# Fitting a nanobody to a Streptomyces anti-sigma factor antagonist

A binding site that mixes nonpolar side chains with charges and exposed backbone poses a double problem: a binder must cover the greasy surface closely without leaving polar groups buried and unpaired. This anti-sigma factor antagonist from Streptomyces presents such a site, spread over helices and the loops beside them.

Target sequence: MSGALRVHIVEERGRLAVVAAAGDLDMSTAGDFHNAATGLIAEHPDLVVDLAGVEFCDSSGFNALLRVQRRVHEAGGRFALAAAPEPVARLLTLAGGGDDLFALYRGWEQGAEALSR

Starting nanobody (VHH) sequence: QVQLVETGGGLVQAGGSLRLSCAASGSTSGIHVVGWFRQAPGKEREFVATIFVDIGFTYYADSVKGRFTISRDNGKNMVYLQMHSLKPEDTAIYYCAALVDSGGGRPTQYLYWGQGTQVTVSS

The two are predicted to dock like this:
């Protein structure tokens, strides 16, 4: 389908995984994103999602980010978003300015460092 | 083109309750997220609560958790903020805001704001 989302692993080490998402994070792709991200939690309970490649995000896509965070927290892990682009940033503005909902970093490397502390 | 109108503000004693309403008109089918914000004199506008209307998820600022409830009607044209146990520090102009998808192939998202309604909580 047009508007596909690509998800790939950027980094894996110890408790940490970094995944990058590119394309459309919306109703048609949110399930695939959720499954890909949560599939990593058993081996890597600390997760960074790099959003730099996200070109579109709707409420279903944003909800998928929230659901993944809940799964990570339930597994005792830490969750962060990196490089949130304008489509995601607008939703963050309405949902509390961002900092109340997610740990946010400029780039995935900064998020990975923070979660590796 | 979406217009948002807040109603329900007023003067209330500390410990009291108010219900604010945000009425949407115009091309309302694209409204997916609605939030409430407030601004006290001399302060920056701050987040209060939000609802993702399609999925029913809600989020609240720590300062209002347990006291305020955001909800919507089934038609998606009306969003409410029920306020209980009001404190003088809740005094502010309350604004609703909506994120609206324009439609079409790859829709553009627009953020609309209401004009605000005054809530004054006396001690």
């Amino acid at each position: 389908m047009s508007g596909a989302l690509r998800v790939h692993i950027v980094e894996e080490r110890g408790r940490l995984a970094v995944v990058a998402a590119a394309g459309d994070l919306d109703m048609s792709t949110a399930g695939d994103f959720h499954n890909a991200a949560t599939g990593l939690i058993a081996e890597h309970p600390d997760l960074v999602v790099d959003l730099a490649g996200v070109e579109f995000c709707d409420s279903s896509g944003f909800n998928a980010l929230l659901r993944v965070q809940r799964r990570v927290h339930e597994a005792g892990g830490r969750f962060a978003l990196a490089a949130a682009p304008e489509p995601v940033a607008r939703l963050l503005t309405l949902a509390g300015g961002g900092d109340d909902l997610f740990a946010l970093y400029r780039g995935w490397e900064q998020g990975a460092e923070a979660l590796s502390r | 083109q979406v217009q948002l109108v807040e109603t329900g503000g007023g003067l209330v004693q500390a410990g009291g309750s108010l219900r604010l309403s945000c009425a949407a008109s115009g091309s309302t089918s694209g409204i997916h997220v609605v939030g409430w914000f407030r601004q006290a004199p001399g302060k920056e506008r701050e987040f209060v609560a939000t609802i993702f209307v399609d999925i029913g998820f809600t989020y609240y600022a720590d300062s209002v958790k347990g006291r305020f409830t955001i909800s919507r009607d089934n038609g998606k044209n009306m969003v409410y903020l029920q306020m209980h146990s009001l404190k003088p520090e809740d005094t502010a102009i309350y604004y609703c805001a909506a994120l609206v998808d324009s439609g079409g192939g790859r829709p553009t998202q627009y953020l609309y704001w209401g004009q605000g309604t005054q809530v004054t909580v006396s001690s």

All structures and outcomes here come from computation, and none is measured. Residues are numbered sequentially along each chain, without an antibody numbering scheme.

At the start, the binder's framework and CDR2 cover target F62, L94 and A95, while CDR3 reaches target F56, R90 and L91. Each design mutates the baseline, the best sequence so far, and is compared with it.

## Design 1: L99D

Binder L99, in CDR3, rests against target R90, L91 and L94. Replacing it with aspartate is predicted to destabilize the complex, and the baseline stands. The variant has no reliably modelled binding mode. A carboxylate might pair with the arginine, but burying it beside the leucines probably costs more than that could return.

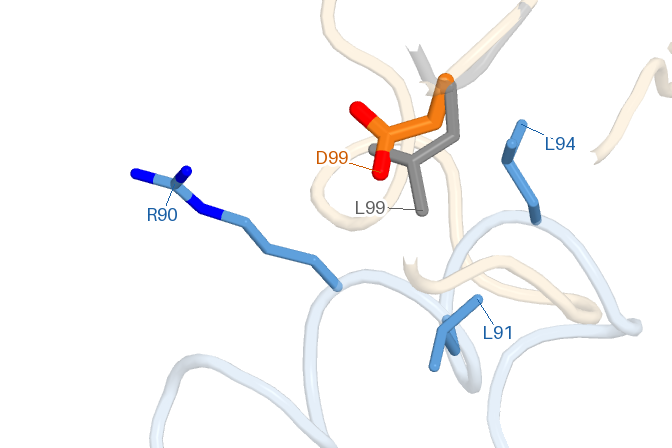
L99D overlaid on the earlier pose near target R90, L91 and L94, with the old side chain gray, the new one orange and target residues blue. Here and below, any dashes link polar atoms that lie close in one sampled model; the discussion ignores those that don't recur across predictions.

## Design 2: Y59N

In CDR2, binder Y59 touches target L101. The asparagine variant is predicted to bind far better and becomes the baseline. Binder N59 hydrogen-bonds to the backbone of target A95. Nearby, binder F57 gains contact with target F62 and L101, and binder F52 with target L91. The smaller side chain seems both to satisfy the backbone and to let neighboring rings settle onto the target.

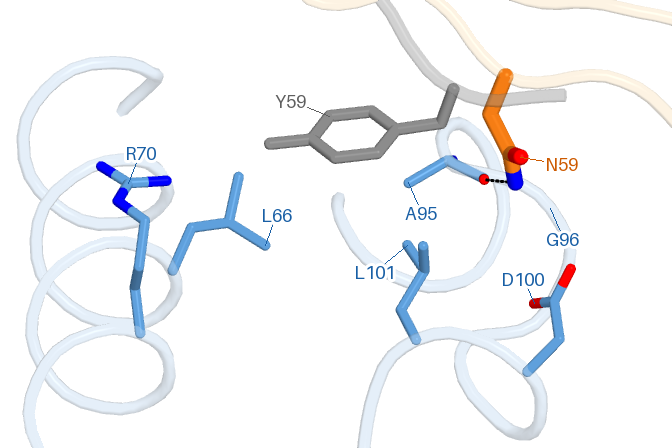
Y59N with target A95, G96, L101 and their neighbors.

## Design 3: D101W

Binder D101, in CDR3, has no lasting contact with the target. Tryptophan here is computed to be favorable and is carried forward. It lies against target F56, D58 and L91, although binder L99 loses touch with target L94. The indole probably covers surface that aspartate cannot reach, and the mutation also removes a negative charge near target D58.

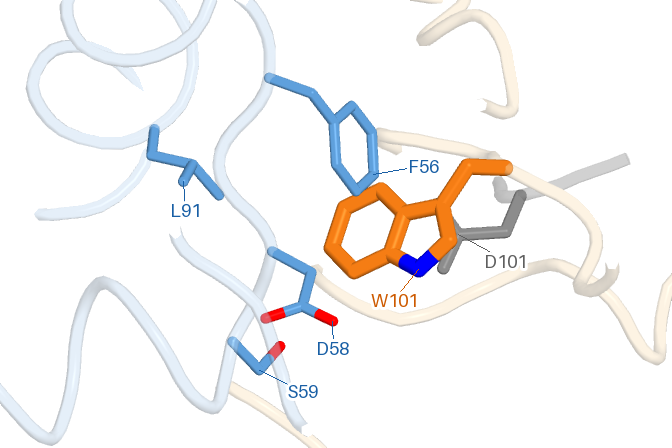
D101W with target F56, D58, S59 and L91.

## Design 4: L111E

Binder L111, in CDR3, contacts target L94. With glutamate in its place, the nanobody is predicted to bind worse, so leucine stays. The glutamate finds no steady partner and the binder shifts. Its V33 and F37 leave target L94, its F47 leaves target A95, and its H32 meets target S59, F62 and N63. In this baseline, the leucine appears to help seat the binder.

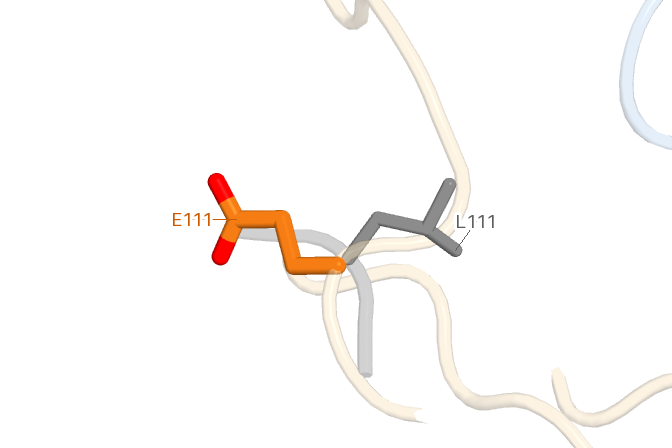
L111E, with no target residue near enough to be drawn.

## Design 5: P107S

Binder P107, in CDR3, lies against target F56. Serine is predicted to destabilize the complex strongly and is not kept. It still touches target F56, but the binder moves, breaking the hydrogen bond from its T50 to the backbone of target L94 and drawing its F52 and I55 off target S59. Proline's restraint on the loop may matter as much as its direct contact.

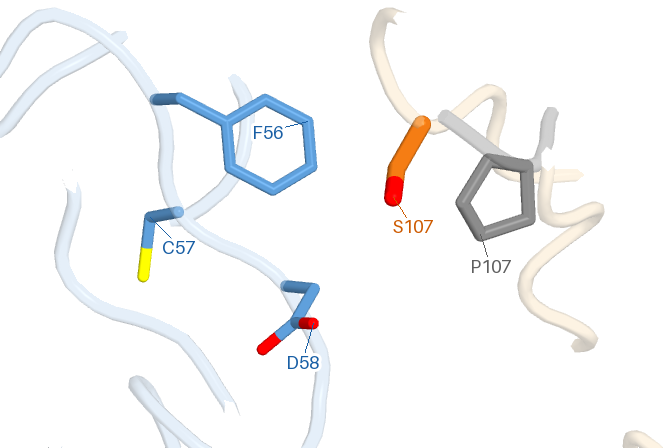
P107S with target F56, C57 and D58.

## Design 6: F57V

The ring of binder F57, in CDR2, spans target F62, L66 and L101. Valine is computed to be highly unfavorable, and phenylalanine remains. No dependable pose emerges for the variant. Although valine is nonpolar, it is probably too short to bridge this patch.

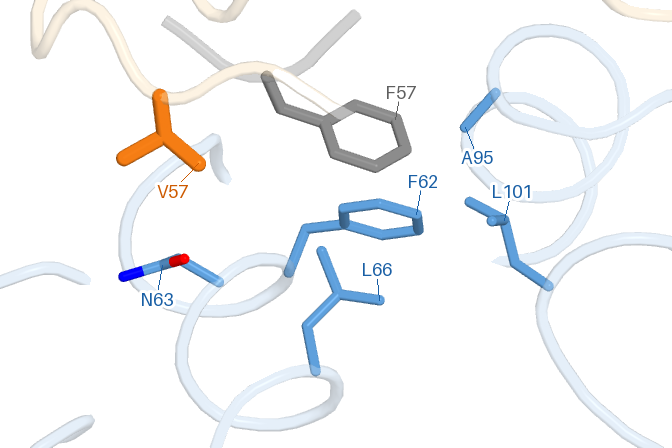
F57V with target F62, N63, L66, A95 and L101.

## Design 7: F57W/N59D/P107G

Binder F57 covers target F62, L66 and L101, binder N59 bonds to the backbone of target A95, and binder P107 touches target F56. The combined mutations are predicted to destabilize the complex, and none is retained.

Binder W57 keeps the old contacts and adds target A95. Binder D59 loses the hydrogen bond and only grazes target L101, while binder G107 scarcely meets target F56. Aspartate lacks asparagine's hydrogen-bond donor and glycine loosens a loop, but no mutation can be blamed individually.

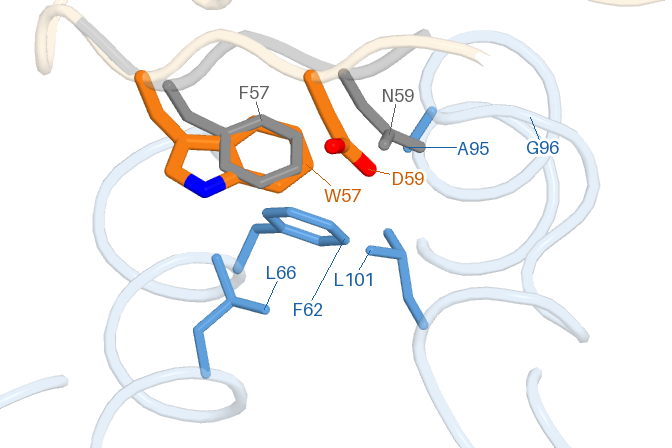
F57W and N59D with target F62, L66, A95, G96 and L101.

## Design 8: L99F

Binder L99 now contacts target R90 and L91. The phenylalanine variant is predicted to bind much worse, leaving the baseline unchanged. Its ring touches both residues and target L94 as well, so the contacts do not explain the loss. A broad, rigid ring may simply fit this space poorly.

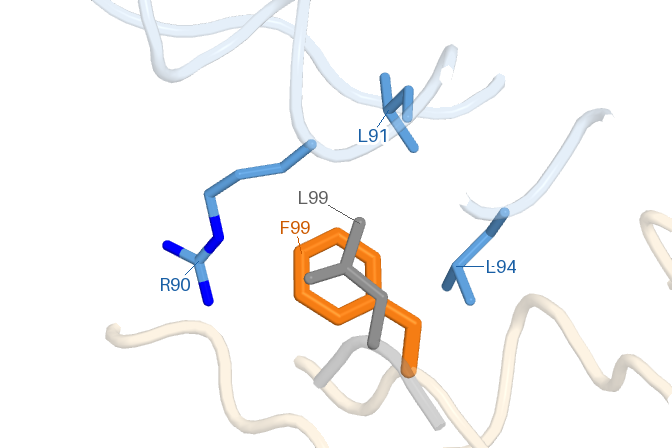
L99F with target R90, L91 and L94.

## Design 9: L111V

Binder L111 sits against target L94. Shortening it to valine is computed to be unfavorable, and the mutation is dropped. Valine still reaches target L94, but the binder shifts, again bringing its H32 to target S59, F62 and N63. Binder V33 and T50 lose their interactions with target L94. As in design 4, this baseline seems to rely on leucine to hold its position.

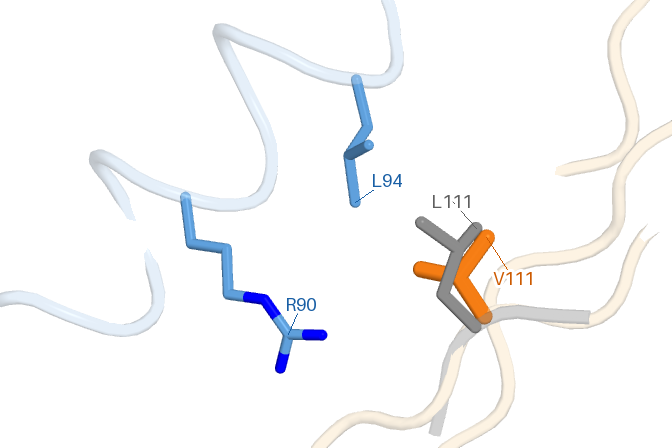
L111V with target R90 and L94.

## Design 10: I55V

Binder I55, in CDR2, contacts target S59 and N63. Valine, one carbon smaller, is predicted to destabilize the complex greatly, so isoleucine stays. Binder V55 only brushes target S59 and no longer reaches N63, and binder Q109 loses its packing against target F56. Isoleucine's extra length appears necessary to meet this helix.

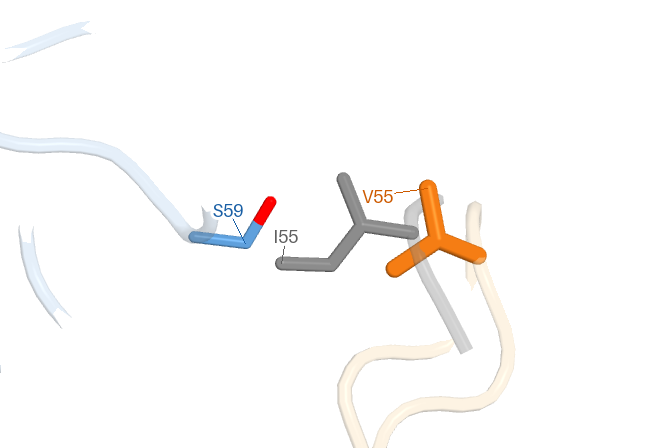
I55V with target S59.

## Design 11: N59S/A98L/L99T

Binder N59 bonds to the backbone of target A95. In CDR3, binder A98 has no steady target contact, and L99 touches target R90 and L91. This variant is predicted to bind far worse and is set aside.

The pose changes. Binder S59 loses the hydrogen bond, binder L98 remains out of contact, and binder T99 trades its former partners for target L94. Shortening the interface side chains is a plausible cause, but the effects cannot be separated.

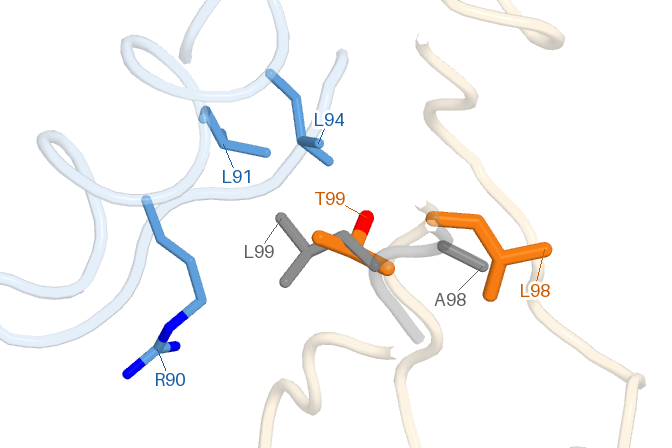
L99T and A98L with target R90, L91 and L94.

## Design 12: Q109L

Binder Q109, in CDR3, lies against target F56 and P87 and hydrogen-bonds to the backbone of target C57 and P87. Its own backbone bonds to target R90. Leucine is computed to be very unfavorable and is not adopted. The modelled complex has no well-defined pose, probably because a hydrocarbon cannot replace the amide's bonds to the target backbone.

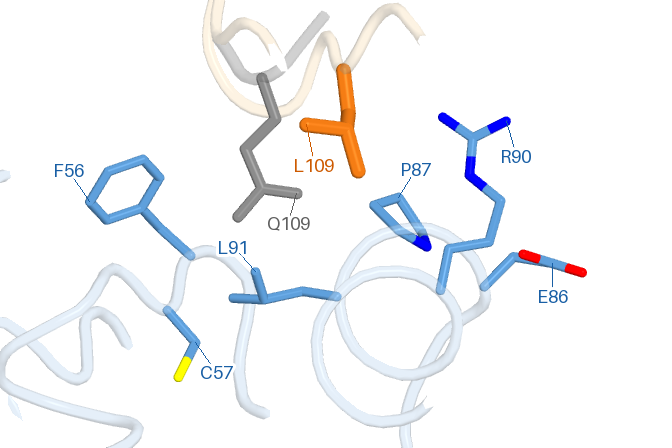
Q109L with target F56, C57, P87, R90 and their neighbors.

## Design 13: I31N/G56D/Y110E

Binder I31 in CDR1, G56 in CDR2 and Y110 in CDR3 all lack steady target contacts. Together, the mutations are predicted to stabilize the complex, and all enter the baseline.

Binder N31 and D56 remain out of contact, and binder E110 only grazes target R90. New hydrogen bonds form elsewhere, from binder D54 to target S59 and from binder W101 to the backbone of target C57. The benefit may come indirectly from loop shape or charge, and it cannot be assigned to any one mutation.

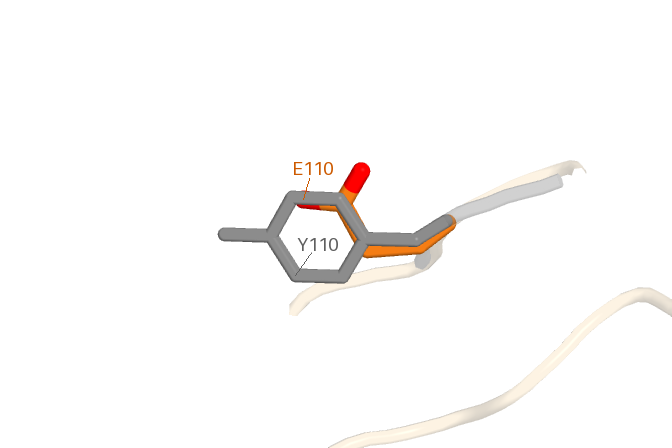
Y110E, with no target residue near enough to be drawn.

## Design 14: L99M

Binder L99 still lies against target R90 and L91. The methionine variant is predicted to bind about equally well, so leucine is retained. Methionine keeps the same partners, and binder W101 adds packing against target C57. Alongside the aspartate and phenylalanine results, this suggests a space suited to a nonpolar chain of about leucine's size.

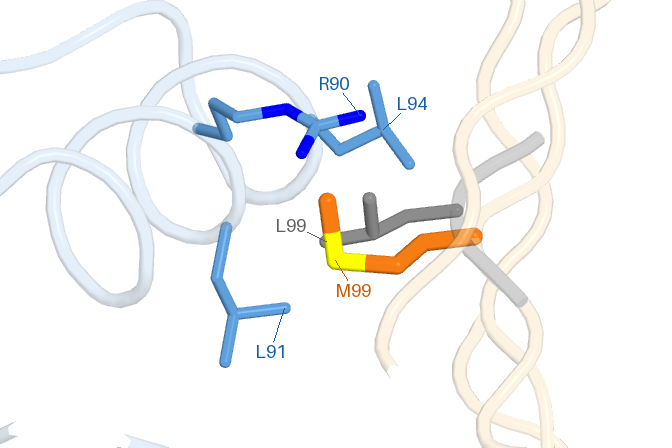
L99M with target R90, L91 and L94.

## Design 15: I55Q/F57L/G104S

Binder I55 touches target S59 and N63, binder F57 spans target F62, L66 and L101, and binder G104, in CDR3, has no regular contact. The combination is computed to be strongly unfavorable and is discarded.

Binder Q55 hydrogen-bonds to target S60 and N63, binder L57 keeps only target L66, and binder S104 stays out of contact. The bond from binder D54 to target S59 disappears. Lost aromatic coverage would agree with design 6, although the other mutations may contribute.

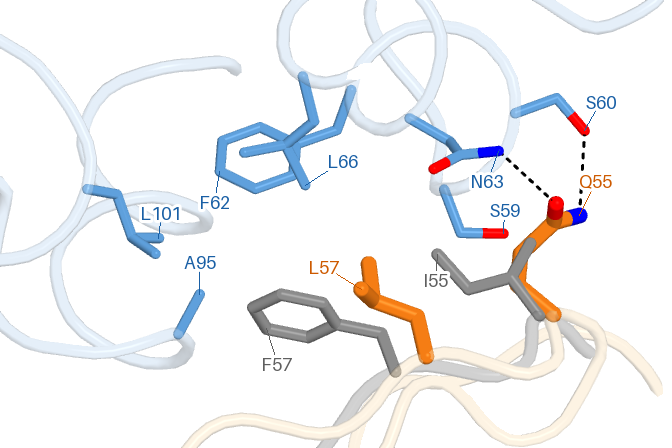
I55Q and F57L with target S59, S60, F62, N63, L66 and L101.

## Design 16: L111E

In the present baseline, binder L111 makes only a glancing contact with target L94. Glutamate is now predicted to stabilize the complex, and this variant becomes the baseline. Binder E111 forms a salt bridge with target R90. Binder I55 gains target F62 and binder L99 regains target L94, while binder F52 leaves target L91 and binder Q109 loses its bond to target C57.

The same mutation is computed to be unfavorable in design 4, and the backgrounds differ only by I31N/G56D/Y110E. Those changes probably leave the leucine with less to do and put a glutamate within reach of the arginine. A mutation's effect can depend on the sequence around it.

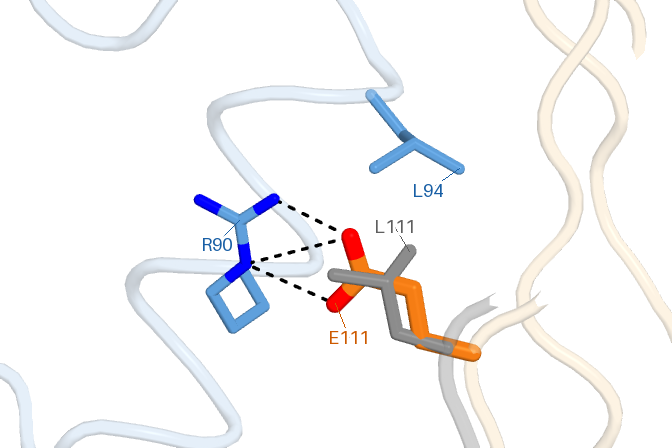
L111E with target R90 and L94.

## Design 17: F52M

Binder F52, in CDR2, contacts target S59, F62 and A95. With methionine, the nanobody is predicted to bind worse, and the baseline holds. Binder M52 loses target S59, binder L99 leaves target R90, and binder W101 loses its bond to target C57. Binder R106 forms salt bridges with target D24 and E55, apparently without compensating. A flat ring probably supports this region better than a flexible chain.

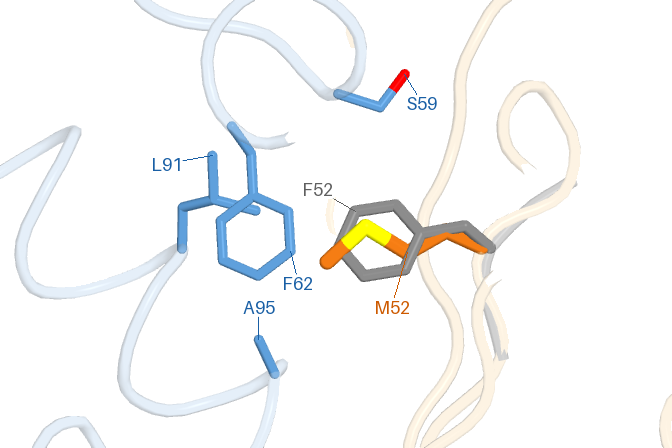
F52M with target S59, F62, L91 and A95.

## What the target asks of a binder

The best sequence is design 16, which carries I31N/G56D/Y59N/D101W/Y110E/L111E. It has a confidently modelled interface and is predicted to bind far better than the starting nanobody.

Final sequence: QVQLVETGGGLVQAGGSLRLSCAASGSTSGNHVVGWFRQAPGKEREFVATIFVDIDFTNYADSVKGRFTISRDNGKNMVYLQMHSLKPEDTAIYYCAALVWSGGGRPTQEEYWGQGTQVTVSS

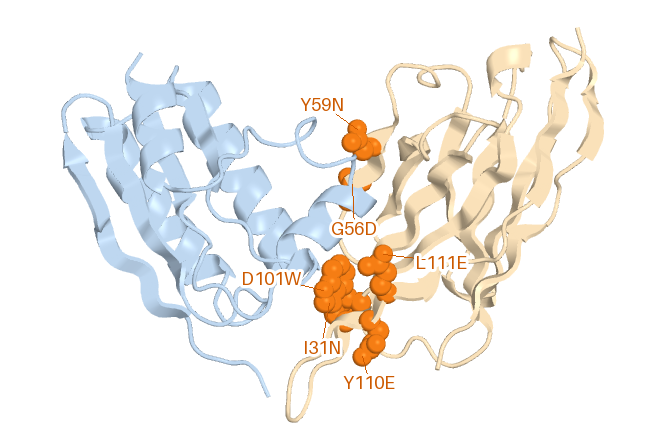
The final complex, with the target pale blue, the binder pale orange and side chains that differ from the start shown as orange spheres.

The predictions favor aromatic coverage of the target's nonpolar patches. Binder F52 and F57 flank target F62, with the latter extending to target L66 and L101, and binder W101 covers target F56 and L91. Aliphatic positions call for a close match in size: isoleucine at binder 55 against target S59, F62 and N63, and leucine or methionine at binder 99 beside target R90 and L91. Proline is preferred at binder 107, against target F56. Framework residues F37 and F47, never varied here, cover target T93 through G96.

Polar groups are favored where they have a definite partner. Binder T50, N59, W101 and Q109 bond to the backbone of target L94, A95, C57 and P87, respectively. Glutamate at binder 111 pairs with target R90, but is favored only with I31N/G56D/Y110E present.

In the binder, the predictions argue against shortening I55 or F57, replacing the ring of F52 with methionine, loosening the loop at P107, removing the amide of Q109, or putting a carboxylate or a phenyl ring at position 99.